Minibinder designs against a Proteiniclasticum acetyltransferase

The target is ribosomal-protein-alanine N-acetyltransferase from Proteiniclasticum.

Target sequence: MEDMLFETERLYFRALQKEDLEEIMEIWGDDEVMAWSGGAGTREQEERSISFYQTMQKERGFSPYLVLLKETEEAVGVCGFNPPVESFDAELLYHFKKRHWGKGYATESVLGVTQYAKEILHLRSIISSADPRNTSSQKVLEKAGYRYIGMKWYEDLSQEEPTYVWESDETA

Starting binder: MKKLKKILKEIGKILQEELSEYLKQEVNIYVLLDESDDGNEDDDVIWILISIPKTNKYFIGIQ

Predicted starting complex, target first:
């Protein structure tokens, strides 16, 4: 285990490291994976993003996490959190390598990271939006217990996106 | 160092408000100070994330 933060049935999660760049380029540097998320980043951009997220994990205690299979230790994606947006404590982020789509990893990861946020990070609220054409992402959010709150307009995309929130029950 | 962190948070908030207004769209700004573990202040980094929510993220490191 490489500094595991938490695990699910098939997966384990750890903070990003600079040595993850090649794995990250297969995710954030991939045009198909990032088609609804602003497009693929360059290697130089993702080097900076990894460094930023390492600092975020160190200074704030949460960040995007590398998602790995327990059985093989193969990295399958990234799932975790971007910084606060509006009044929400965090923004949910997840992207998975194309060859690992359709295996339920996104749903398992979002459920797991949300439980981690509730019980360990003590986050009170998480927001996420998805491209209206990305029905699989919307289904993931619904299965993970995120509540649809309506459409949010994004000027930079000139489109509305279905928007979801998760809120803790405050008894945790 | 606590004073610098407070100032950076306030600058980030002001910049976020002014850029969002100027560009007429949502801009989110998040600022972190990475204090080096080795006590060498030359290795400290100020990170600024400028996010135009869905299309662009700019990660700026100042050392």
């Amino acid at each position: 285990m490489e500094d595991m933060l938490f695990e699910t049935e098939r997966l384990y999660f750890r903070a990003l490291q600079k040595e993850d760049l090649e794995e990250i380029m297969e995710i954030w540097g991939d045009d198909e994976v990032m088609a609804w998320s602003g497009g693929a980043g360059t290697r130089e951009q993702e080097e900076r993003s990894i460094s930023f997220y390492q600092t975020m994990q160190k200074e704030r205690g949460f960040s995007p996490y590398l998602v790995l299979l327990k059985e093989t230790e193969e990295a399958v994606g990234v799932c975790g959190f971007n910084p606060p947006v509006e009044s929400f404590d965090a923004e949910l982020l997840y992207h998975f390598k194309k060859r690992h789509w359709g295996k339920g990893y996104a749903t398992e990861s979002v459920l797991g990271v949300t439980q981690y946020a509730k019980e360990i990070l003590h986050l009170r609220s998480i927001i996420s939006s998805a491209d209206p054409r990305n029905t699989s992402s919307q289904k993931v959010l619904e299965k993970a217990g995120y509540r649809y709150i309506g459409m949010k307009w994004y000027e930079d995309l000139s489109q509305e996106e279905p928007t979801y929130v998760w809120e803790s029950d405050e008894t945790a | 160092m606590k004073k610098l962190k407070k100032i950076l948070k306030e600058i980030g908030k002001i910049l976020q408000e002014e850029l969002s207004e100027y560009l007429k769209q949502e801009v989110n700004i998040y600022v972190l100070l990475d204090e080096s573990d080795d006590g060498n202040e030359d290795d400290d980094v100020i990170w600024i994330l400028i996010s135009i929510p869905k299309t662009n993220k700019y990660f700026i490191g100042i050392q």

All structures and binding outcomes here were computed, and none has experimental support.

The first design applied Y30N+E35D+F59Y to the starting binder, the initial baseline. Binder Y30 hydrogen-bonded to target R60 and lay against P83 and P84, the E35 backbone bonded to target K58, and F59 nestled among target R48, S49, F52 and Y53. With these replacements, the binder was predicted to grip far more loosely. No reliable complex emerged. Losing the Y30 ring may have hurt, but the effects could not be separated.

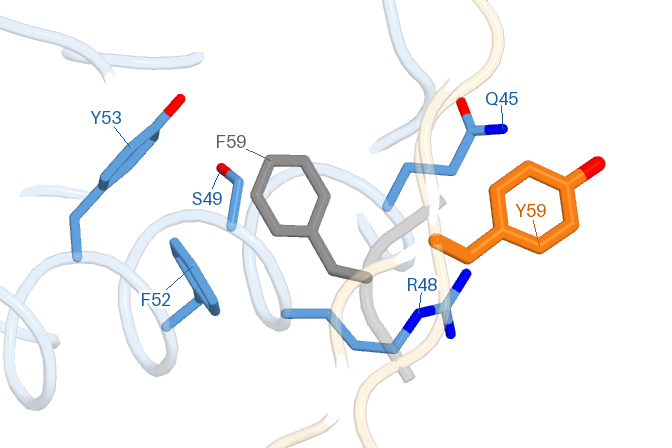
F59Y overlaid on the baseline pose near target R48, F52 and Y53, with the old side chain gray, the new one orange and target residues blue. Each close-up shows one of several predicted models, with close polar atoms joined by dashes; a bond that most other predictions lack is treated as absent in the text.

The next design was L33N+L49A+F59Y. Binder L33 grazed target T55 and E59, while L49 joined F59 against target F52 and also reached P83. The replacements sharply reduced predicted affinity, leaving the binding position uncertain. Alanine probably covered F52 poorly, although it was not tested alone.

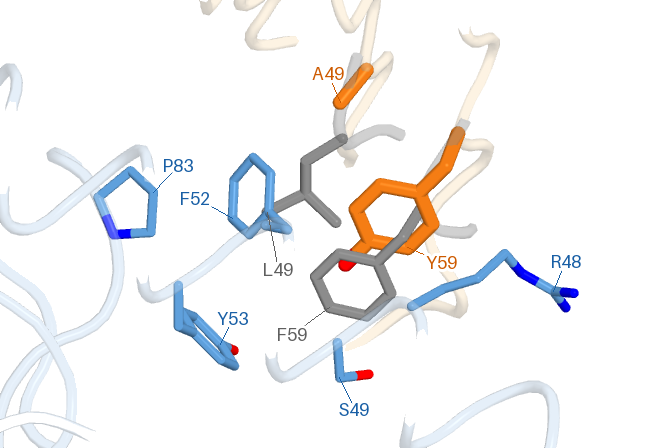
F59Y and L49A near target R48, F52, Y53 and P83.

K57Y changed a binder lysine that only brushed target Y53 and N82. Carrying it, the binder was badly impaired in modelled binding. It had no dependable placement, and the lysine's faint contacts did not explain why.

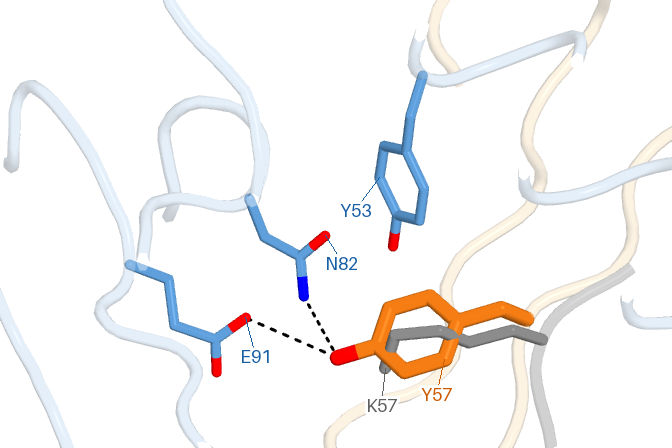
K57Y near target Y53, N82 and E91.

S51R+K57Y combined that replacement with one at binder S51, which had no lasting target contact. The binder was now expected to grip more tightly, and this became the baseline. R51 formed a salt bridge with target E91, and Y57 hydrogen-bonded to target N82. Since K57Y alone had fared poorly, arginine made the difference in this pairing, probably by reaching an acid that serine could not. Whether the tyrosine added anything remained unknown.

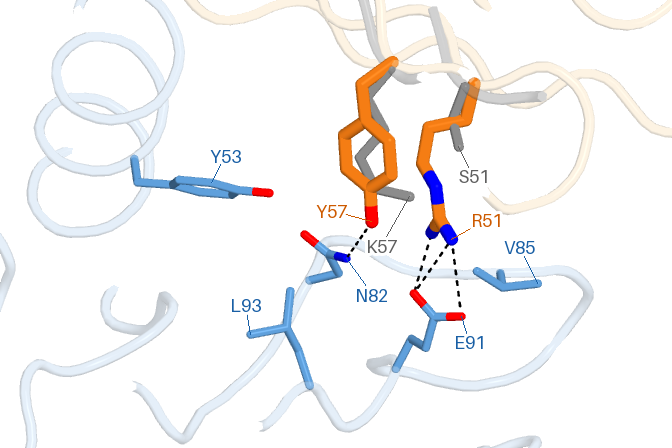
S51R and K57Y near target N82, V85 and E91.

W47Y+I52Y altered binder W47, which lay across target R48, S51, F52 and T55, and I52, which skimmed target D156. Predicted affinity fell steeply. Y47 kept the other contacts but lost R48, while Y52 remained peripheral. The smaller ring may have been unable to span this stretch of target helix.

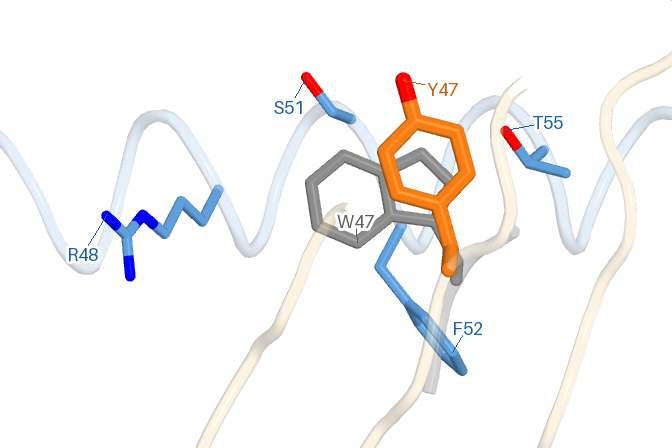
W47Y near target R48, S51, F52 and T55.

In L32R+D37Y, the original binder leucine sat against target F52, T55, M56 and R60, and the aspartate made slight contact with target K58. Modelled binding was much worse than the baseline's, with no convincing complex. Arginine plausibly clashed with this largely nonpolar patch and the positive R60, while tyrosine removed a favorable charge near K58.

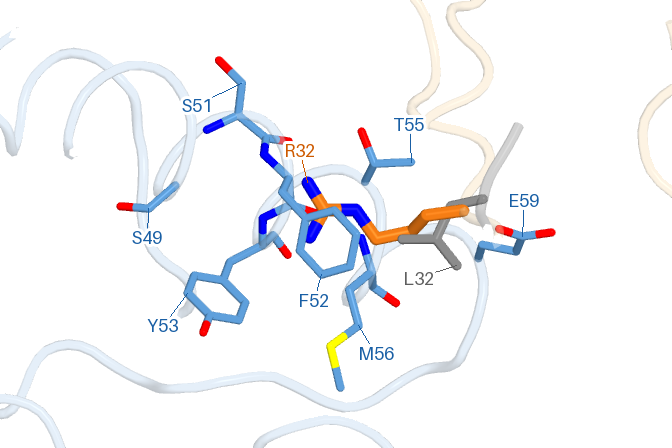
L32R overlaid on the baseline pose near target F52, T55 and M56.

E26P+L32I changed the same leucine along with binder E26, which formed a salt bridge with target K152 but also lay near the like-charged E86. The predicted grip became far looser, and no clear binding arrangement was found. Proline could not supply the salt bridge and may have strained the loop. Isoleucine, which branches closer to the backbone, may also have fitted poorly.

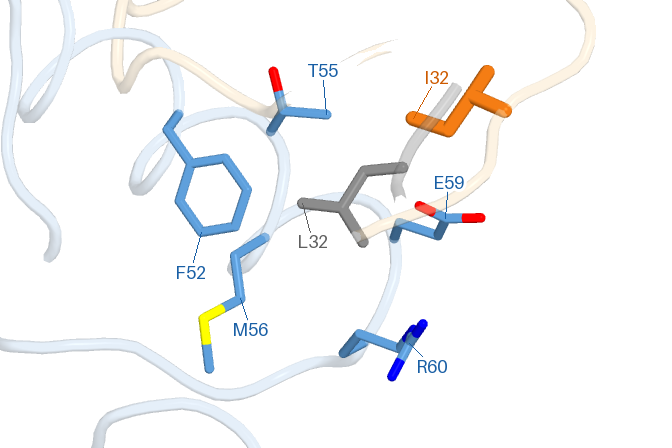
L32I overlaid on the baseline pose near target F52, T55, M56 and R60.

L33D+E35D involved marginal contacts, binder L33 with target T55 and E59, and binder E35 with target K58. The replacements greatly reduced computed affinity. D33 put a negative charge beside target E59, and D35 had no consistent partner. Repulsion was a plausible contributor, as was placing aspartate, a poor strand former, in a strand.

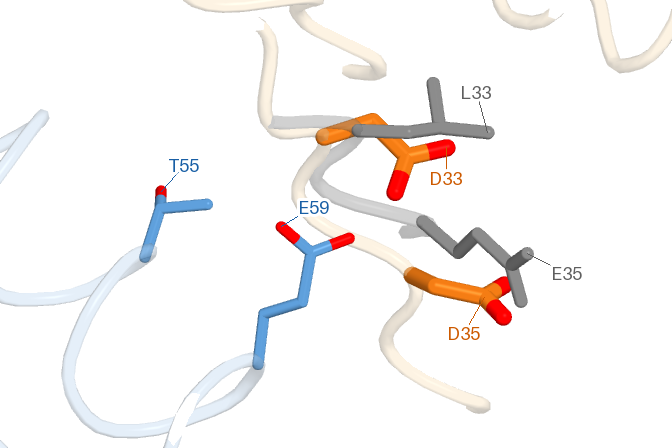
L33D and E35D near target T55 and E59.

K5Y changed a lysine in the binder's helix that by then only grazed target E59. Carrying it, the binder improved in predicted binding and became the baseline. The tyrosine's contact with E59 was just as faint, so the gain belonged to this replacement but had no evident explanation at the interface.

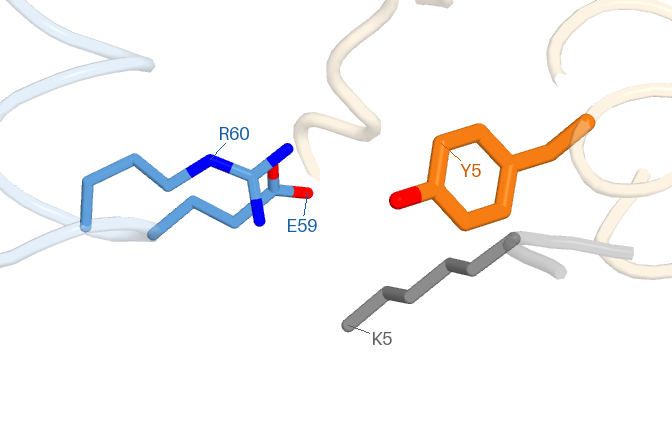
K5Y near target E59 and R60, with the old binder overlaid on the new pose.

Next came Q25N+I48F+F59L. Binder Q25 rested on target E155, I48 brushed target F52, and F59 contacted target R48, S49, F52 and Y53. The binder was expected to hold on far more loosely, and it could not be placed reliably. Losing the ring beside the target's aromatics was one possible cause, alongside the shorter reach of N25 and the added bulk of F48.

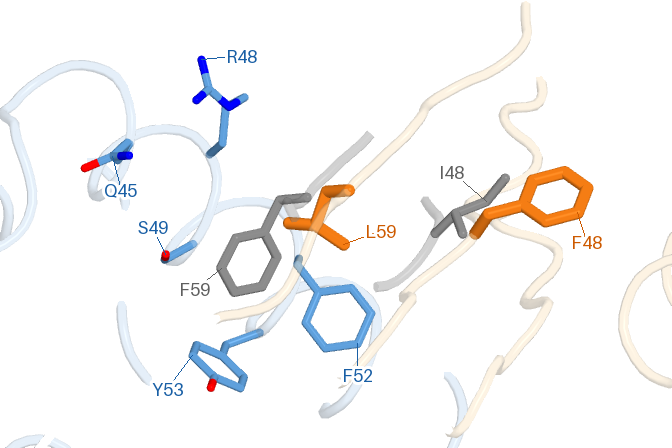
F59L and I48F near target R48, F52 and Y53.

Y5M+L32M replaced the new binder tyrosine at the edge of target E59 and the leucine against target F52, T55 and M56. Predicted affinity dropped heavily. M32 kept those neighbors, but M5 had no regular contact, and binder W47 and F59 lost interactions with target R48. Either undoing Y5 or introducing a more flexible side chain at 32 could have been responsible.

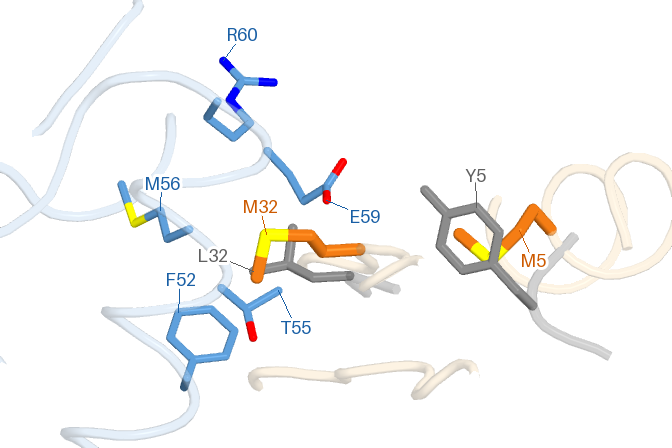
L32M and Y5M near target F52, T55, M56 and E59.

I52K changed a binder residue in only glancing contact with target D156. Modelled binding was severely impaired, with no trustworthy complex. The contacts offered little explanation. Since tyrosine here had also appeared in a poor design, isoleucine may have been supporting the binder's own fold.

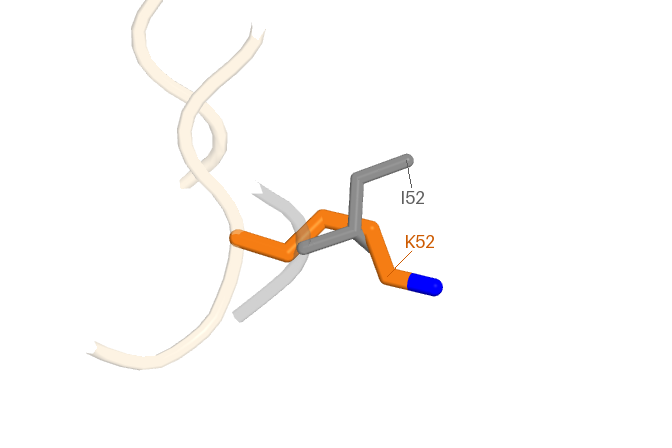
I52K, with no target residue near enough to be drawn.

Q25N+F59W again shortened the binder glutamine on target E155, while enlarging the ring beside target R48, S49, F52 and Y53. The expected grip was much looser, and the binder found no well-defined position. Tryptophan may have been too bulky, though Q25N clouded that reading.

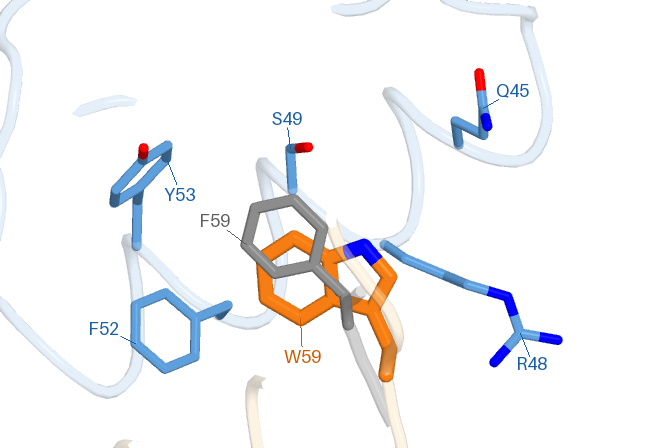
F59W near target R48, S49, F52 and Y53.

P53V+T55L altered a binder loop. P53 lay against target Y154 and D156, while T55 touched target S37, G38 and L157 and hydrogen-bonded to D156 through both backbone and side chain. The replacements strongly reduced predicted affinity. Packing and the backbone bond survived, but leucine lost the side-chain bond. That suggested the threonine hydroxyl mattered, although valine may also have reshaped the loop.

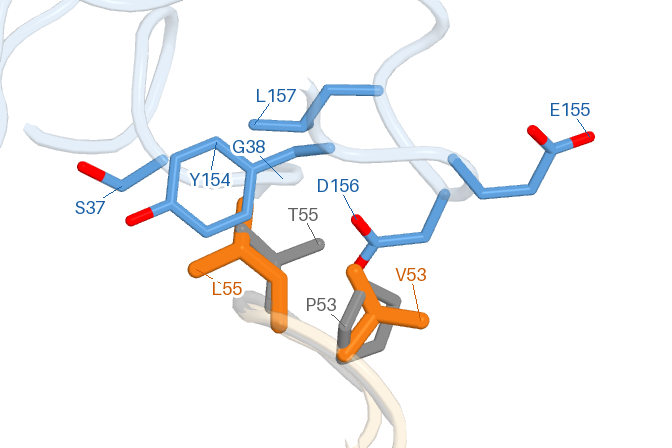
T55L and P53V near target S37, Y154, D156 and L157.

In N28G+L33M+F59W, binder N28 had skimmed target P84, the L33 backbone had bonded to target E59, and F59 had occupied its site by target R48, S49, F52 and Y53. Computed binding was greatly impaired. G28 lost touch and M33 kept the backbone bond, while W59 retained S49 and F52 but lost R48 and Y53. The larger ring apparently sat less well, and glycine may have loosened its strand.

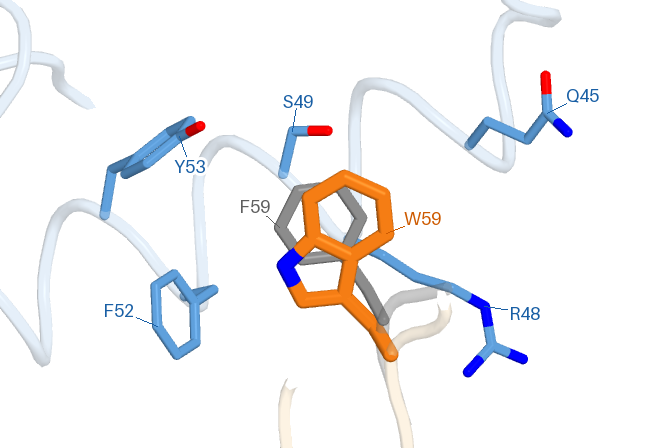
F59W near target Q45, R48, S49, F52 and Y53.

D34N+E35T+K54R touched both ends of the interface. Binder D34 formed a salt bridge with target K58, which also bonded to the E35 backbone. Binder K54 lay against target Y154, hydrogen-bonded to S129 and D156, and paired with E161. The binder was predicted to grip far more loosely. T35 and R54 preserved most of these interactions, but N34 offered K58 only a neutral hydrogen bond. The missing charge was a likely cost, though arginine's bulk could also have counted.

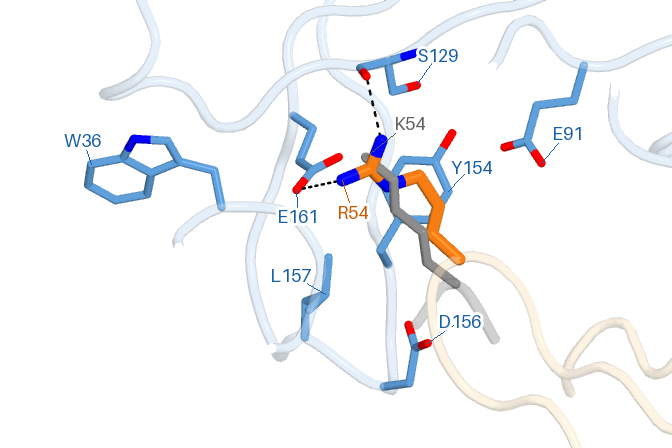
K54R near target S129, Y154, D156 and E161.

W47L by itself replaced the binder tryptophan spanning target R48, S51, F52 and T55. It cut predicted affinity drastically, and no credible complex remained. Together with the earlier tyrosine variant, this suggested that the site needed tryptophan's broad, flat surface.

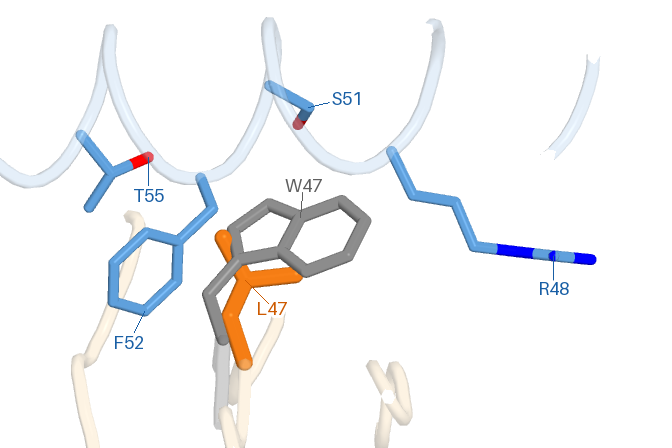
W47L near target R48, S51, F52 and T55.

E26V+L33P+E35R changed the binder glutamate paired with target K152, plus residues whose backbones bonded to target E59 and K58, respectively. Modelled binding was far worse, and the binder's placement was unresolved. Each replacement had a plausible cost: valine removed a salt bridge, proline could disrupt the strand, and arginine brought positive charge near K58.

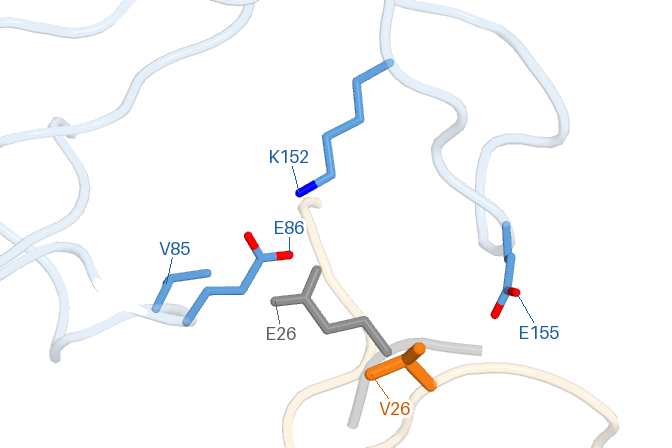
E26V near target E86, K152 and E155.

In P53G+F59Y+G61E, binder P53 had rested on target Y154 and D156, F59 had contacted target R48, S49, F52 and Y53, and G61 had no persistent partner. The binder was predicted to grip more tightly, making this the baseline. Y59 lay against R48, S49 and F52, G53 only brushed D156, and E61 made no stable contact. Binder K54 gained packing against target L157, perhaps because glycine let the loop settle differently. No single replacement could be credited, but tyrosine at 59 was evidently tolerated here despite its presence in earlier poor designs.

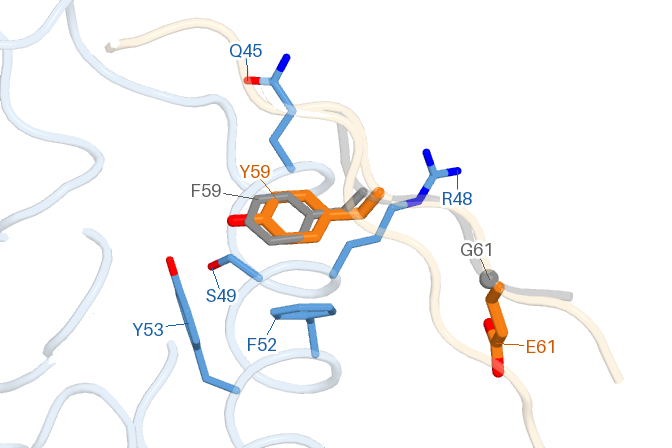
F59Y and G61E near target R48, S49, F52 and Y53.

That design was the best overall, carrying K5Y+S51R+P53G+K57Y+F59Y+G61E. It had a confidently modelled interface and far better predicted binding than the starting binder.

Final binder: MKKLYKILKEIGKILQEELSEYLKQEVNIYVLLDESDDGNEDDDVIWILIRIGKTNYYYIEIQ

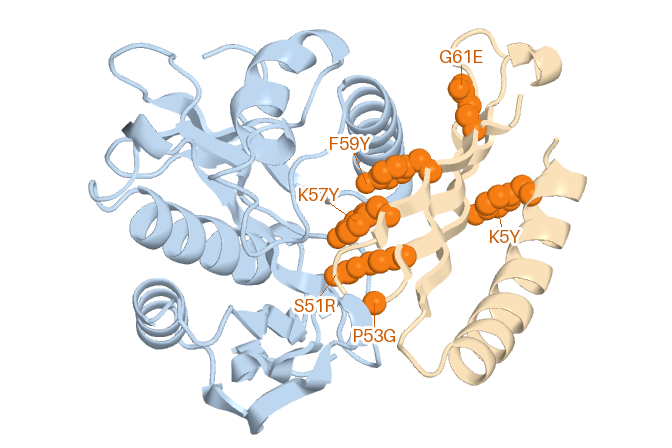
The final complex, with the target pale blue, the binder pale orange and side chains that differ from the start as orange spheres.

For this target, the predictions favored covering the helix around F52 with large nonpolar side chains: tryptophan at binder position 47, leucine at 32 and 49, and phenylalanine or tyrosine at 59. The evidence for W47 was the most direct. Binder Y30 extended this surface onto target P83 and P84.

Around that core, they favored complementary charges, with binder R51 meeting target E91, K54 meeting E161, E26 meeting K152, and D34 and D37 meeting K58. The best model also used the hydroxyl of binder T55 to bond to target D156, and Y57 to bond to target N82, although Y57 fared well only alongside R51. Tyrosine at binder position 5 and isoleucine at 52 were preferred despite little target contact.

The predictions argued against a smaller residue at binder position 47 or a lysine at 52. Less certainly, because they came in combinations, they disfavored tryptophan or leucine at 59, replacing L32, removing the salt bridges or the T55 hydroxyl, and putting an acid beside target E59.